Client: The target is the UPF0125 protein GT360_06460 from Vibrio astriarenae, and the binder is a 79-residue minibinder. The sequences are these.

Target: MRASVIYANQKDQLWLDVDVTSPATLLTAITASNIVRLFPEIDLETQKVGVFGKIKPLDSELVEGDRVEIYRPITFEDTELS

Starting binder: MRLVEVVVRDVDDPDRYFLALLRIDGKKIRIISMRPSSKDGEPVKISNPNGLYRIRNGRLIDPNGKVYELLGILMEFEQ

Backbone model:
């Protein structure tokens, strides 16, 4: 089963392809990609993950062609009306 | 100038997620595109592409007052 894992910080972006045996989870794909070793700041206990912009639990079923996304927390300041 | 792709969710329909690409110039936020969370989803038509978006309490508010929950940053580009 083919899938991919994507993560970006302010300087670097990686999109890693993985091939895992079904049945698999989002966590299976993330582990197989080794992306946490490449970006040690990733903390799967606190960061949300998802597929194509939809938040999903790490134990969710991985589907063929899924792009697993590791999101950074929102740090935007509130705006003012202009 | 920053280009930021964020995951948002419709506060009125919690099953509706979107990827929103925002252009941020200081405190001014404009939308470049918004697309539903699907492999094949078509981009949402933006009725007011020059309108300013607002951020309040972790929510993104469009120029018409529609509210989305900001859930995470997927991509970020500084210029």
């Amino acid at each position: 089963m083919r899938a991919s894992v994507i993560y970006a910080n302010q300087k670097d972006q990686l999109w890693l392809d993985v091939d895992v045996t079904s049945p698999a989870t989002l966590l299976t794909a993330i582990t197989a990609s080794n992306i946490v070793r490449l970006f040690p700041e990733i903390d799967l206990e606190t960061q949300k993950v998802g597929v194509f912009g939809k938040i999903k639990p790490l134990d969710s079923e991985l589907v063929e062609g899924d792009r697993v996304e590791i999101y950074r927390p929102i740090t935007f300041e509130d705006t003012e009306l202009s | 100038m920053r280009l930021v792709e964020v995951v948002v969710r419709d506060v009125d329909d919690p099953d509706r997620y979107f990827l929103a690409l925002l252009r941020i110039d200081g405190k001014k936020i404009r939308i470049i595109s918004m697309r539903p969370s699907s492999k094949d989803g078509e981009p949402v038509k933006i009725s007011n592409p020059n309108g300013l978006y607002r951020i309040r309490n972790g929510r993104l508010i469009d120029p018409n007052g529609k509210v989305y929950e900001l859930l995470g940053i997927l991509m970020e580009f500084e210029q």

Consultant: Every structure and every effect on binding discussed here is computed, not measured in a laboratory.

Client: E76 sits on the binder's strand 6, near the target's R72 and Q10. Would the E76K variant be predicted to bind the target weaker than the working design, or stronger?

Consultant: Much weaker, most likely, by the prediction. E76 forms a salt bridge with the target's R72 and rests against its Q10. K76 has no reliably predicted position at the interface. The likely reason is charge: a positive lysine cannot pair with a positive arginine. E76 stays.

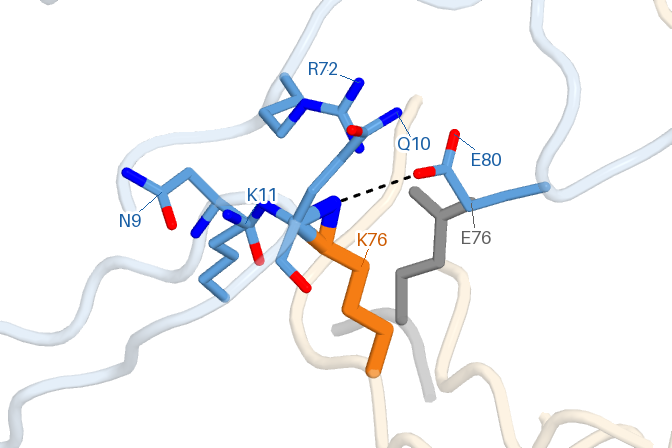
Close-up of E76K, with the old side chain in gray, the new one in orange and the target's N9, Q10, K11, R72 and E80 in blue. Only one of the repeated predictions is pictured each time, with dashes for its possible hydrogen bonds; the text follows the consensus of the predictions, so the two can differ.

Client: L71 is on the same strand and touches the target's I55. I was wondering whether you might tell me if L71E is expected to make this a weaker binder.

Consultant: Not weaker; stronger, according to the prediction. E71 keeps the contact with the target's I55 and adds a salt bridge to the target's K48, which L71 could not form. Pairing opposite charges probably accounts for the gain. The binder's V7 also picks up a contact with the target's I55. E71 is carried forward into the working design.

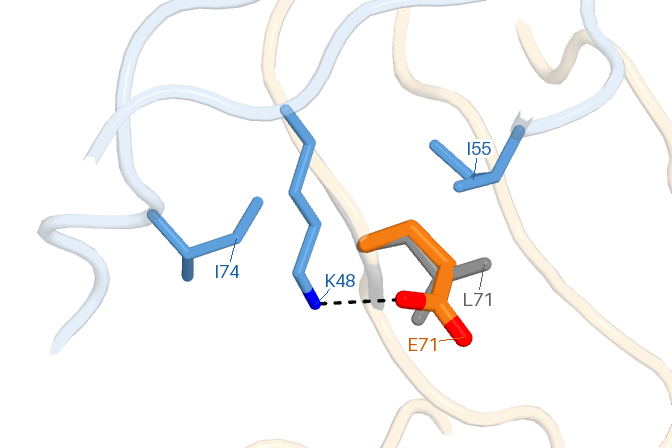
Close-up of L71E, with the target's K48, I55 and I74.

Client: The next variant has three replacements: L19E on strand 2, K39R in a loop, and E71M, which removes the glutamate just adopted. Estimate whether L19E + K39R + E71M improves, impairs or maintains predicted binding.

Consultant: It likely impairs it, and by a large margin in the prediction. L19 rests on the target's G53. E19 keeps that contact, hydrogen-bonds to G53's backbone and forms a salt bridge with the target's R67, but it also lies close to the target's E69, a like charge. R39 still touches the target's F52, as K39 does. M71 keeps contact with K48 and I55 but gives up the salt bridge. Unfavorable charge changes at 19 and 71 may explain the drop, though the three replacements cannot be separated. The working design is unchanged.

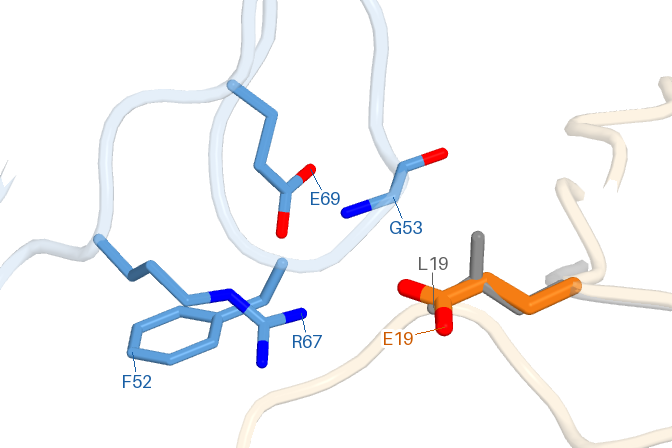
Close-up of L19E, with the target's F52, G53, R67 and E69.

Client: Now Y17L on strand 2, S37E in a loop and L74R on strand 6, all together. In what direction, if any, would Y17L + S37E + L74R move predicted binding?

Consultant: Downward, and strongly, in the prediction. In the working design, Y17 lies against the target's K54 and I55, S37 against G53 and K54, and L74 against I6, E69 and Y71. None of the three new side chains is placed with confidence. One plausible contributor is R74, which puts a charge where a greasy leucine meets the target's I6 and Y71. The shares of L17 and E37 remain unknown, and all three original residues are kept.

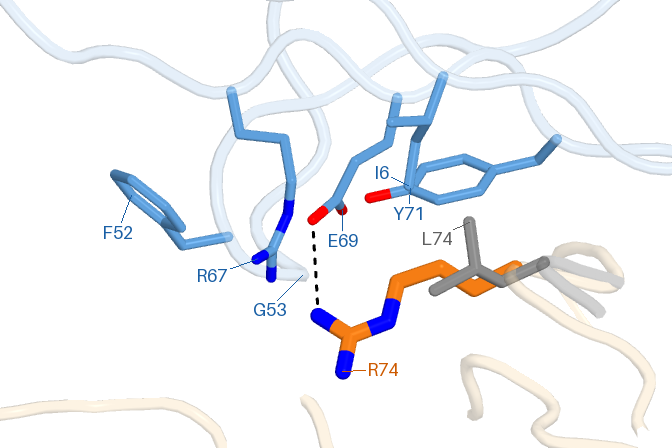
Close-up of L74R, with the target's I6, F52, G53, R67, E69 and Y71.

Client: Positions 17 and 37 come up again, this time with 39. True or false: relative to the working design, Y17D + S37P + K39P would be predicted to favor binding.

Consultant: False; it is predicted to disfavor binding, by a plain margin. P37 still touches the target's G53 and K54, and P39 still touches F52. D17 stays against K54 and its side chain hydrogen-bonds to I55's backbone, but the tyrosine's packing against I55 is gone. Swapping a large aromatic ring for a small charged group may be part of the cost, though the prolines could matter too. The variant is set aside.

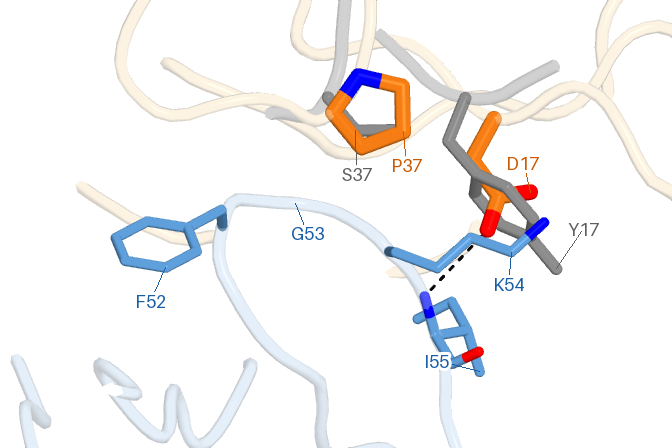
Close-up of Y17D and S37P, with the target's F52, G53, K54 and I55.

Client: N57 is in a loop beside the target's D78. If you tried N57H in the binder, what outcome for predicted binding would you anticipate?

Consultant: Essentially no change, on the prediction. The contact here is a hydrogen bond from the binder's own backbone to the target's D78, and it is present with either residue. That probably explains why the side chain matters so little. With no gain to bank, N57 stays in the working design.

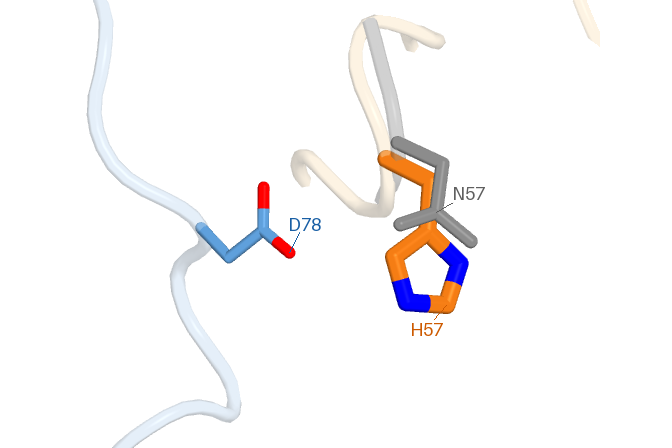
Close-up of N57H, with the target's D78.

Client: Next, V4R on strand 1, K27N in a loop and M75E on strand 6. Would the V4R + K27N + M75E variant be predicted to bind weaker than the working design, or stronger?

Consultant: Much weaker, most likely, by the prediction. V4 packs against the target's F76, K27 contacts and hydrogen-bonds to S82, and M75 covers A8 and Q13. All three replacements lack a dependable predicted position. Putting charge in place of greasy side chains at 4 and 75 is a reasonable suspect, but the group does not show which replacement costs most. None is adopted.

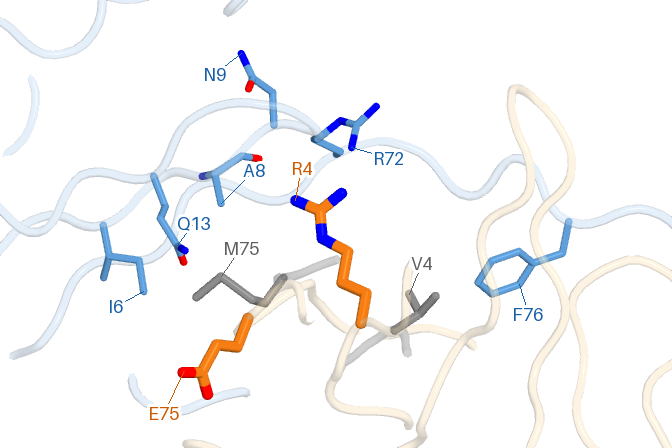
Close-up of M75E and V4R, with the variant laid onto the earlier design's pose and the target's I6, A8, N9, Q13, R72 and F76 shown.

Client: I55 of the binder, on strand 4, meets the target's F76 and D78 and hydrogen-bonds with T79 through its backbone. I was wondering whether you might tell me if I55V is expected to make this a weaker binder.

Consultant: Not weaker, just equivalent in the prediction. V55 keeps the packing on the target's F76 and D78 and the backbone hydrogen bonds to T79. Valine is slightly smaller but just as greasy, which likely explains the tie. Small shifts elsewhere, such as L22 gaining contact with F76 while I73 loses it, leave the ranking about level. I55 is retained.

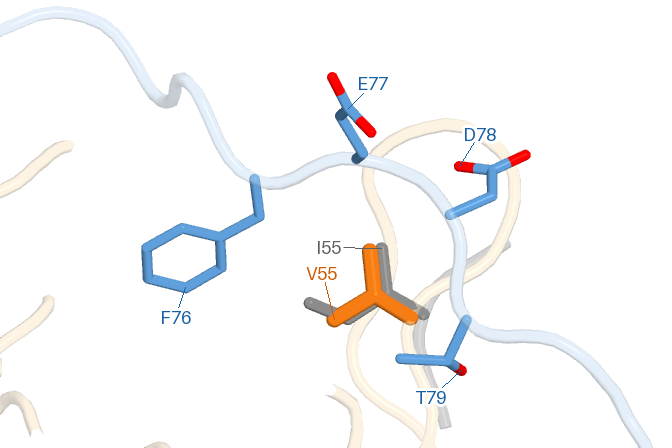
Close-up of I55V, with the target's F76, E77, D78 and T79.

Client: I73 is on strand 6, where it packs against the target's R72, I74 and F76. Estimate whether I73Q improves, impairs or maintains predicted binding.

Consultant: It likely impairs it, by a plain margin in the prediction. Q73 keeps the backbone pairing with the target's R72 and gains hydrogen bonds to T75, but it gives up the packing on R72, I74 and F76. The binder's L70 loses its contact with F76 as well. The new polar contacts apparently do not repay the lost greasy ones. I73 stays.

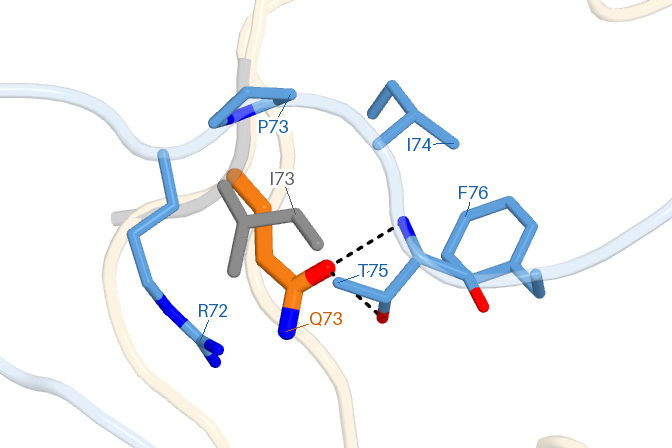
Close-up of I73Q, with the target's R72, P73, I74, T75 and F76.

Client: The same position, but with a longer, charged side chain. In what direction, if any, would I73R move predicted binding?

Consultant: Downward, and by a large margin in the prediction. R73 has no clear predicted place against the target, so the packing made by I73 cannot be counted on. A positive charge suits this greasy site poorly, and the target's own R72 is nearby. I73 remains in the working design.

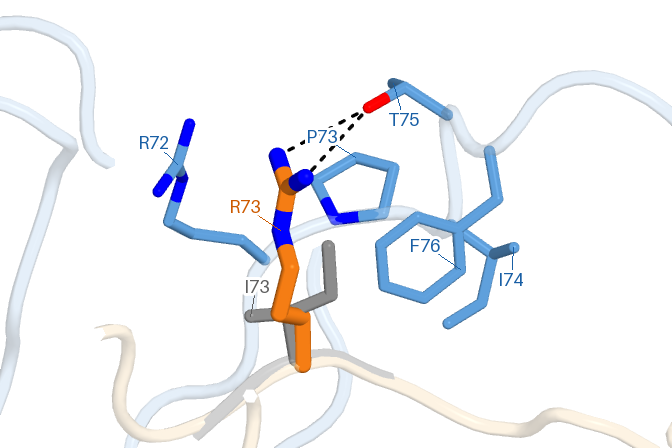
Close-up of I73R, with the target's R72, P73, I74, T75 and F76.

Client: Now L19Y on strand 2, R56K on strand 4 and M75F on strand 6. True or false: relative to the working design, L19Y + R56K + M75F would be predicted to favor binding.

Consultant: True, and by a large margin in the prediction. L19 touches only the target's G53. Y19 reaches F52, G53 and E69, and its side chain hydrogen-bonds to the backbone of F52 and G53 and to R67 and E69. F75 covers A8 and Q13, just as M75 does. K56 gives up R56's salt bridge with E80 and keeps only faint contact with D78 and S82. Tyrosine's mix of aromatic ring and polar tip is the likeliest source of the gain, but the three were not tested apart. All three join the working design, alongside E71.

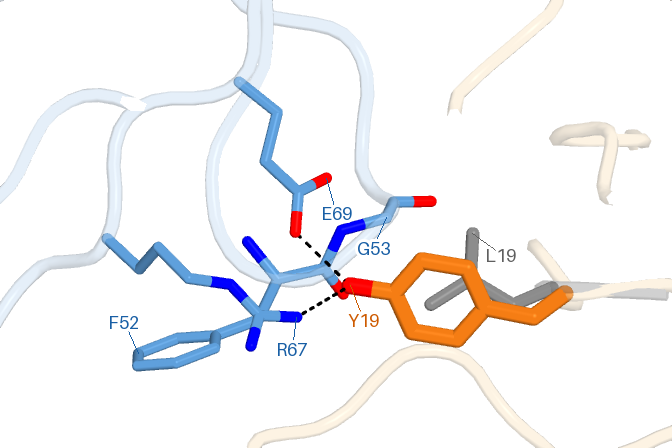
Close-up of L19Y, with the target's F52, G53, R67 and E69.

Client: G72 is on strand 6, between two residues that face the target, and only grazes Y71, R72 and I74. If you tried G72A in the binder, what outcome for predicted binding would you anticipate?

Consultant: A decline, of plain size, in the prediction. The contacts do not explain it. A72 packs on the target's Y71, E71 gains a backbone hydrogen bond to K48, and I73 gains contacts with P73 and I74. On paper that looks like more interface, yet the variant ranks lower. The glycine is kept.

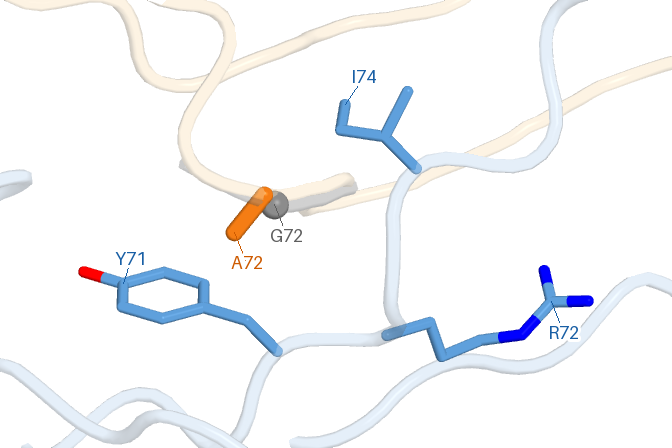
Close-up of G72A, with the target's Y71, R72 and I74.

Client: The same alanine can be combined with two earlier replacements. Would the Y17D + K39P + G72A variant be predicted to bind weaker than the working design, or stronger?

Consultant: Much weaker, most likely, by the prediction. D17 forms a salt bridge with the target's K54 but no longer packs on I55. P39 loses its steady contact with F52, and S37 loses its hydrogen bond to G53's backbone. A72 again rests on Y71. G72A alone is predicted to cost less than this, so the other two presumably add to the loss as a pair. None is carried forward.

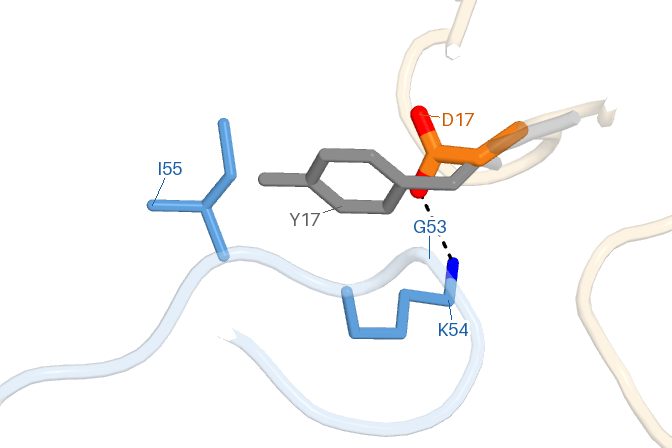
Close-up of Y17D, with the target's G53, K54 and I55.

Client: Next come Y19H, at the recently changed position, with K27H and K39S in loops. I was wondering whether you might tell me if Y19H + K27H + K39S is expected to make this a weaker binder.

Consultant: Yes, a much weaker binder in the prediction. H19 keeps only the contact with the target's G53, without Y19's hydrogen bonds or its reach to F52 and E69. H27 gives up K27's salt bridge with E77 and its hydrogen bond to D78's backbone. S39 makes no lasting contact with F52. Contacts shrink at all three sites, which fits the large drop but does not divide it. Y19, K27 and K39 stay.

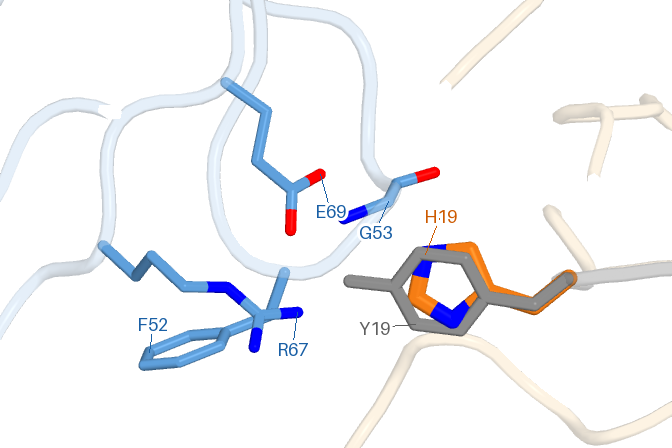
Close-up of Y19H, with the target's F52, G53, R67 and E69.

Client: Back to the binder's position 55, with a charge this time. Estimate whether I55K improves, impairs or maintains predicted binding.

Consultant: It likely impairs it, by a plain margin in the prediction. K55 still touches the target's F76, keeps the backbone pairing with T79 and gains a salt bridge with D78. Even so, the binder's R2 and V4 lose their packing on F76. A charged side chain probably fits this greasy patch worse than isoleucine does, salt bridge or not. I55 is retained.

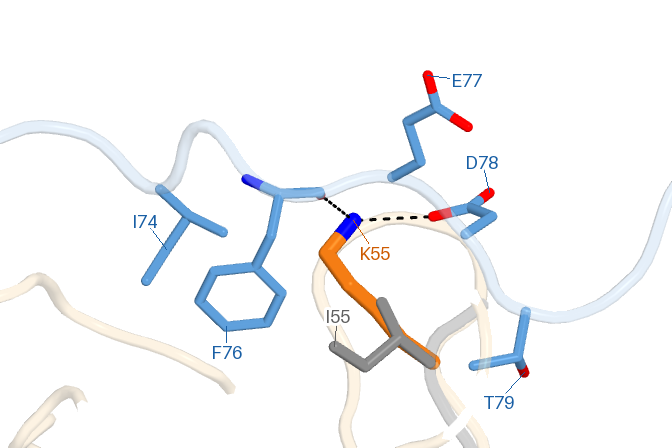
Close-up of I55K, with the target's I74, F76, E77, D78 and T79.

Client: Now N57Q in the loop, with L70Y and L74M on strand 6. In what direction, if any, would N57Q + L70Y + L74M move predicted binding?

Consultant: Downward, and strongly, in the prediction. The contacts give no reason. Q57 keeps the backbone hydrogen bond to the target's D78, Y70 still packs on I74 and F76, and M74 still packs on I6, E69 and Y71. Which replacement is responsible stays open. The working design keeps N57, L70 and L74.

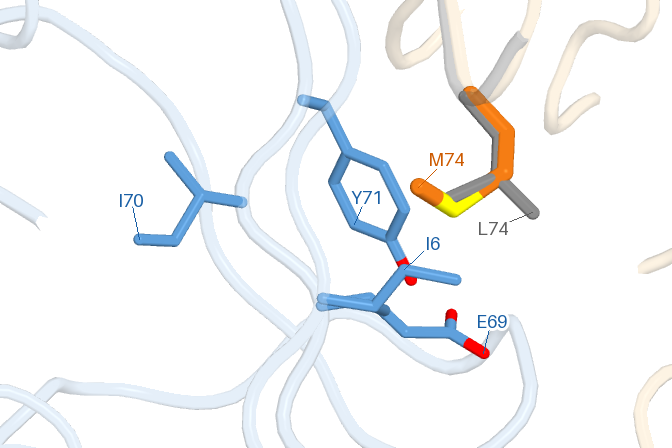
Close-up of L74M, with the target's I6, E69, I70 and Y71.

Client: And Y17W on strand 2 with R54K and I55H on strand 4? True or false: relative to the working design, Y17W + R54K + I55H would be predicted to favor binding.

Consultant: False; it is predicted to disfavor binding, by a plain margin. W17 keeps the contacts with the target's K54 and I55. K54 of the binder still grazes T79 but no longer L81. H55 stays on F76 and adds a hydrogen bond to E77's backbone. Meanwhile, Y19 loses its hydrogen bond to F52's backbone. That loss may contribute, but no single replacement can be blamed. The working design stands.

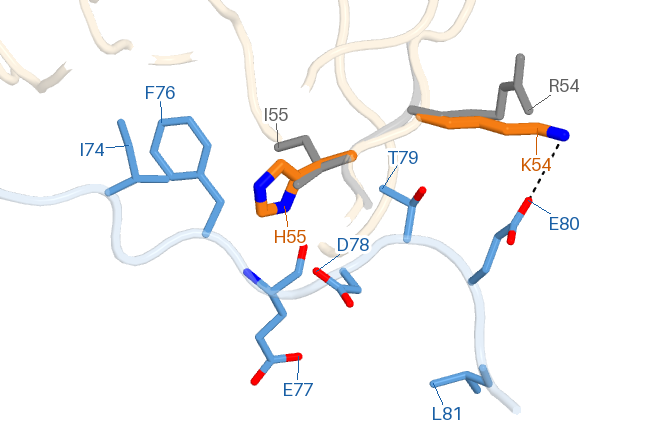
Close-up of I55H and R54K, with the target's I74, F76, E77, D78, T79, E80 and L81.

Client: Which design is best overall, then?

Consultant: The one carrying L19Y, R56K, L71E and M75F, predicted to bind far more strongly than the starting binder.

Final binder: MRLVEVVVRDVDDPDRYFYALLRIDGKKIRIISMRPSSKDGEPVKISNPNGLYRIKNGRLIDPNGKVYELEGILFEFEQ

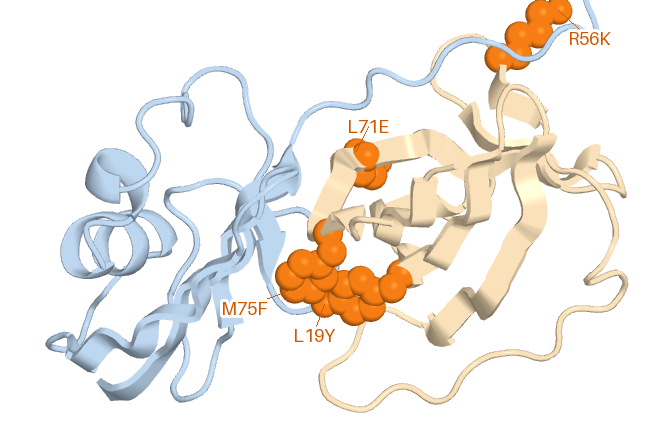
The whole final complex, with the target in pale blue, the binder in pale orange and the side chains that differ from the start as orange spheres.

Client: What does this target want from a binder?

Consultant: The predictions favor greasy side chains around the target's F76. V4, V6, I24, I55, L70 and I73 of the binder all gather there. Position 73 gives the clearest evidence, since glutamine and arginine each fall short on their own. At 55, valine does as well as isoleucine, while lysine does worse despite its new salt bridge.

They also favor charge matched to charge at the edges. A glutamate at 71 pairs with the target's K48, and one at 76 pairs with R72; both are supported by single replacements. K27 pairs with E77, but it was changed only in company.

Near the target's F52, G53, R67 and E69, a tyrosine at 19 looks best, able to pack and hydrogen-bond at once. Glutamate and histidine there appear only in weaker groups, so the case is suggestive. An aromatic residue at 17 keeps contact with K54 and I55, and tyrosine is the safest choice, since leucine, aspartate and tryptophan all come in groups predicted to be weaker. S37 and K39 are best left alone for the same cautious reason.

At 74 and 75, greasy side chains suit the surface formed by I6, Y71, A8 and Q13. Leucine is the one to keep at 74, and phenylalanine at 75 arrives with the largest predicted gain, though not alone. Lysine at 56 shares that uncertainty.

Position 57 works through its backbone, and histidine is tolerated. Glycine at 72 should stay, for reasons the contacts do not reveal. Above all, avoid placing charge in the greasy patch or setting like charges together, and do not assume that an added hydrogen bond or salt bridge repays lost packing.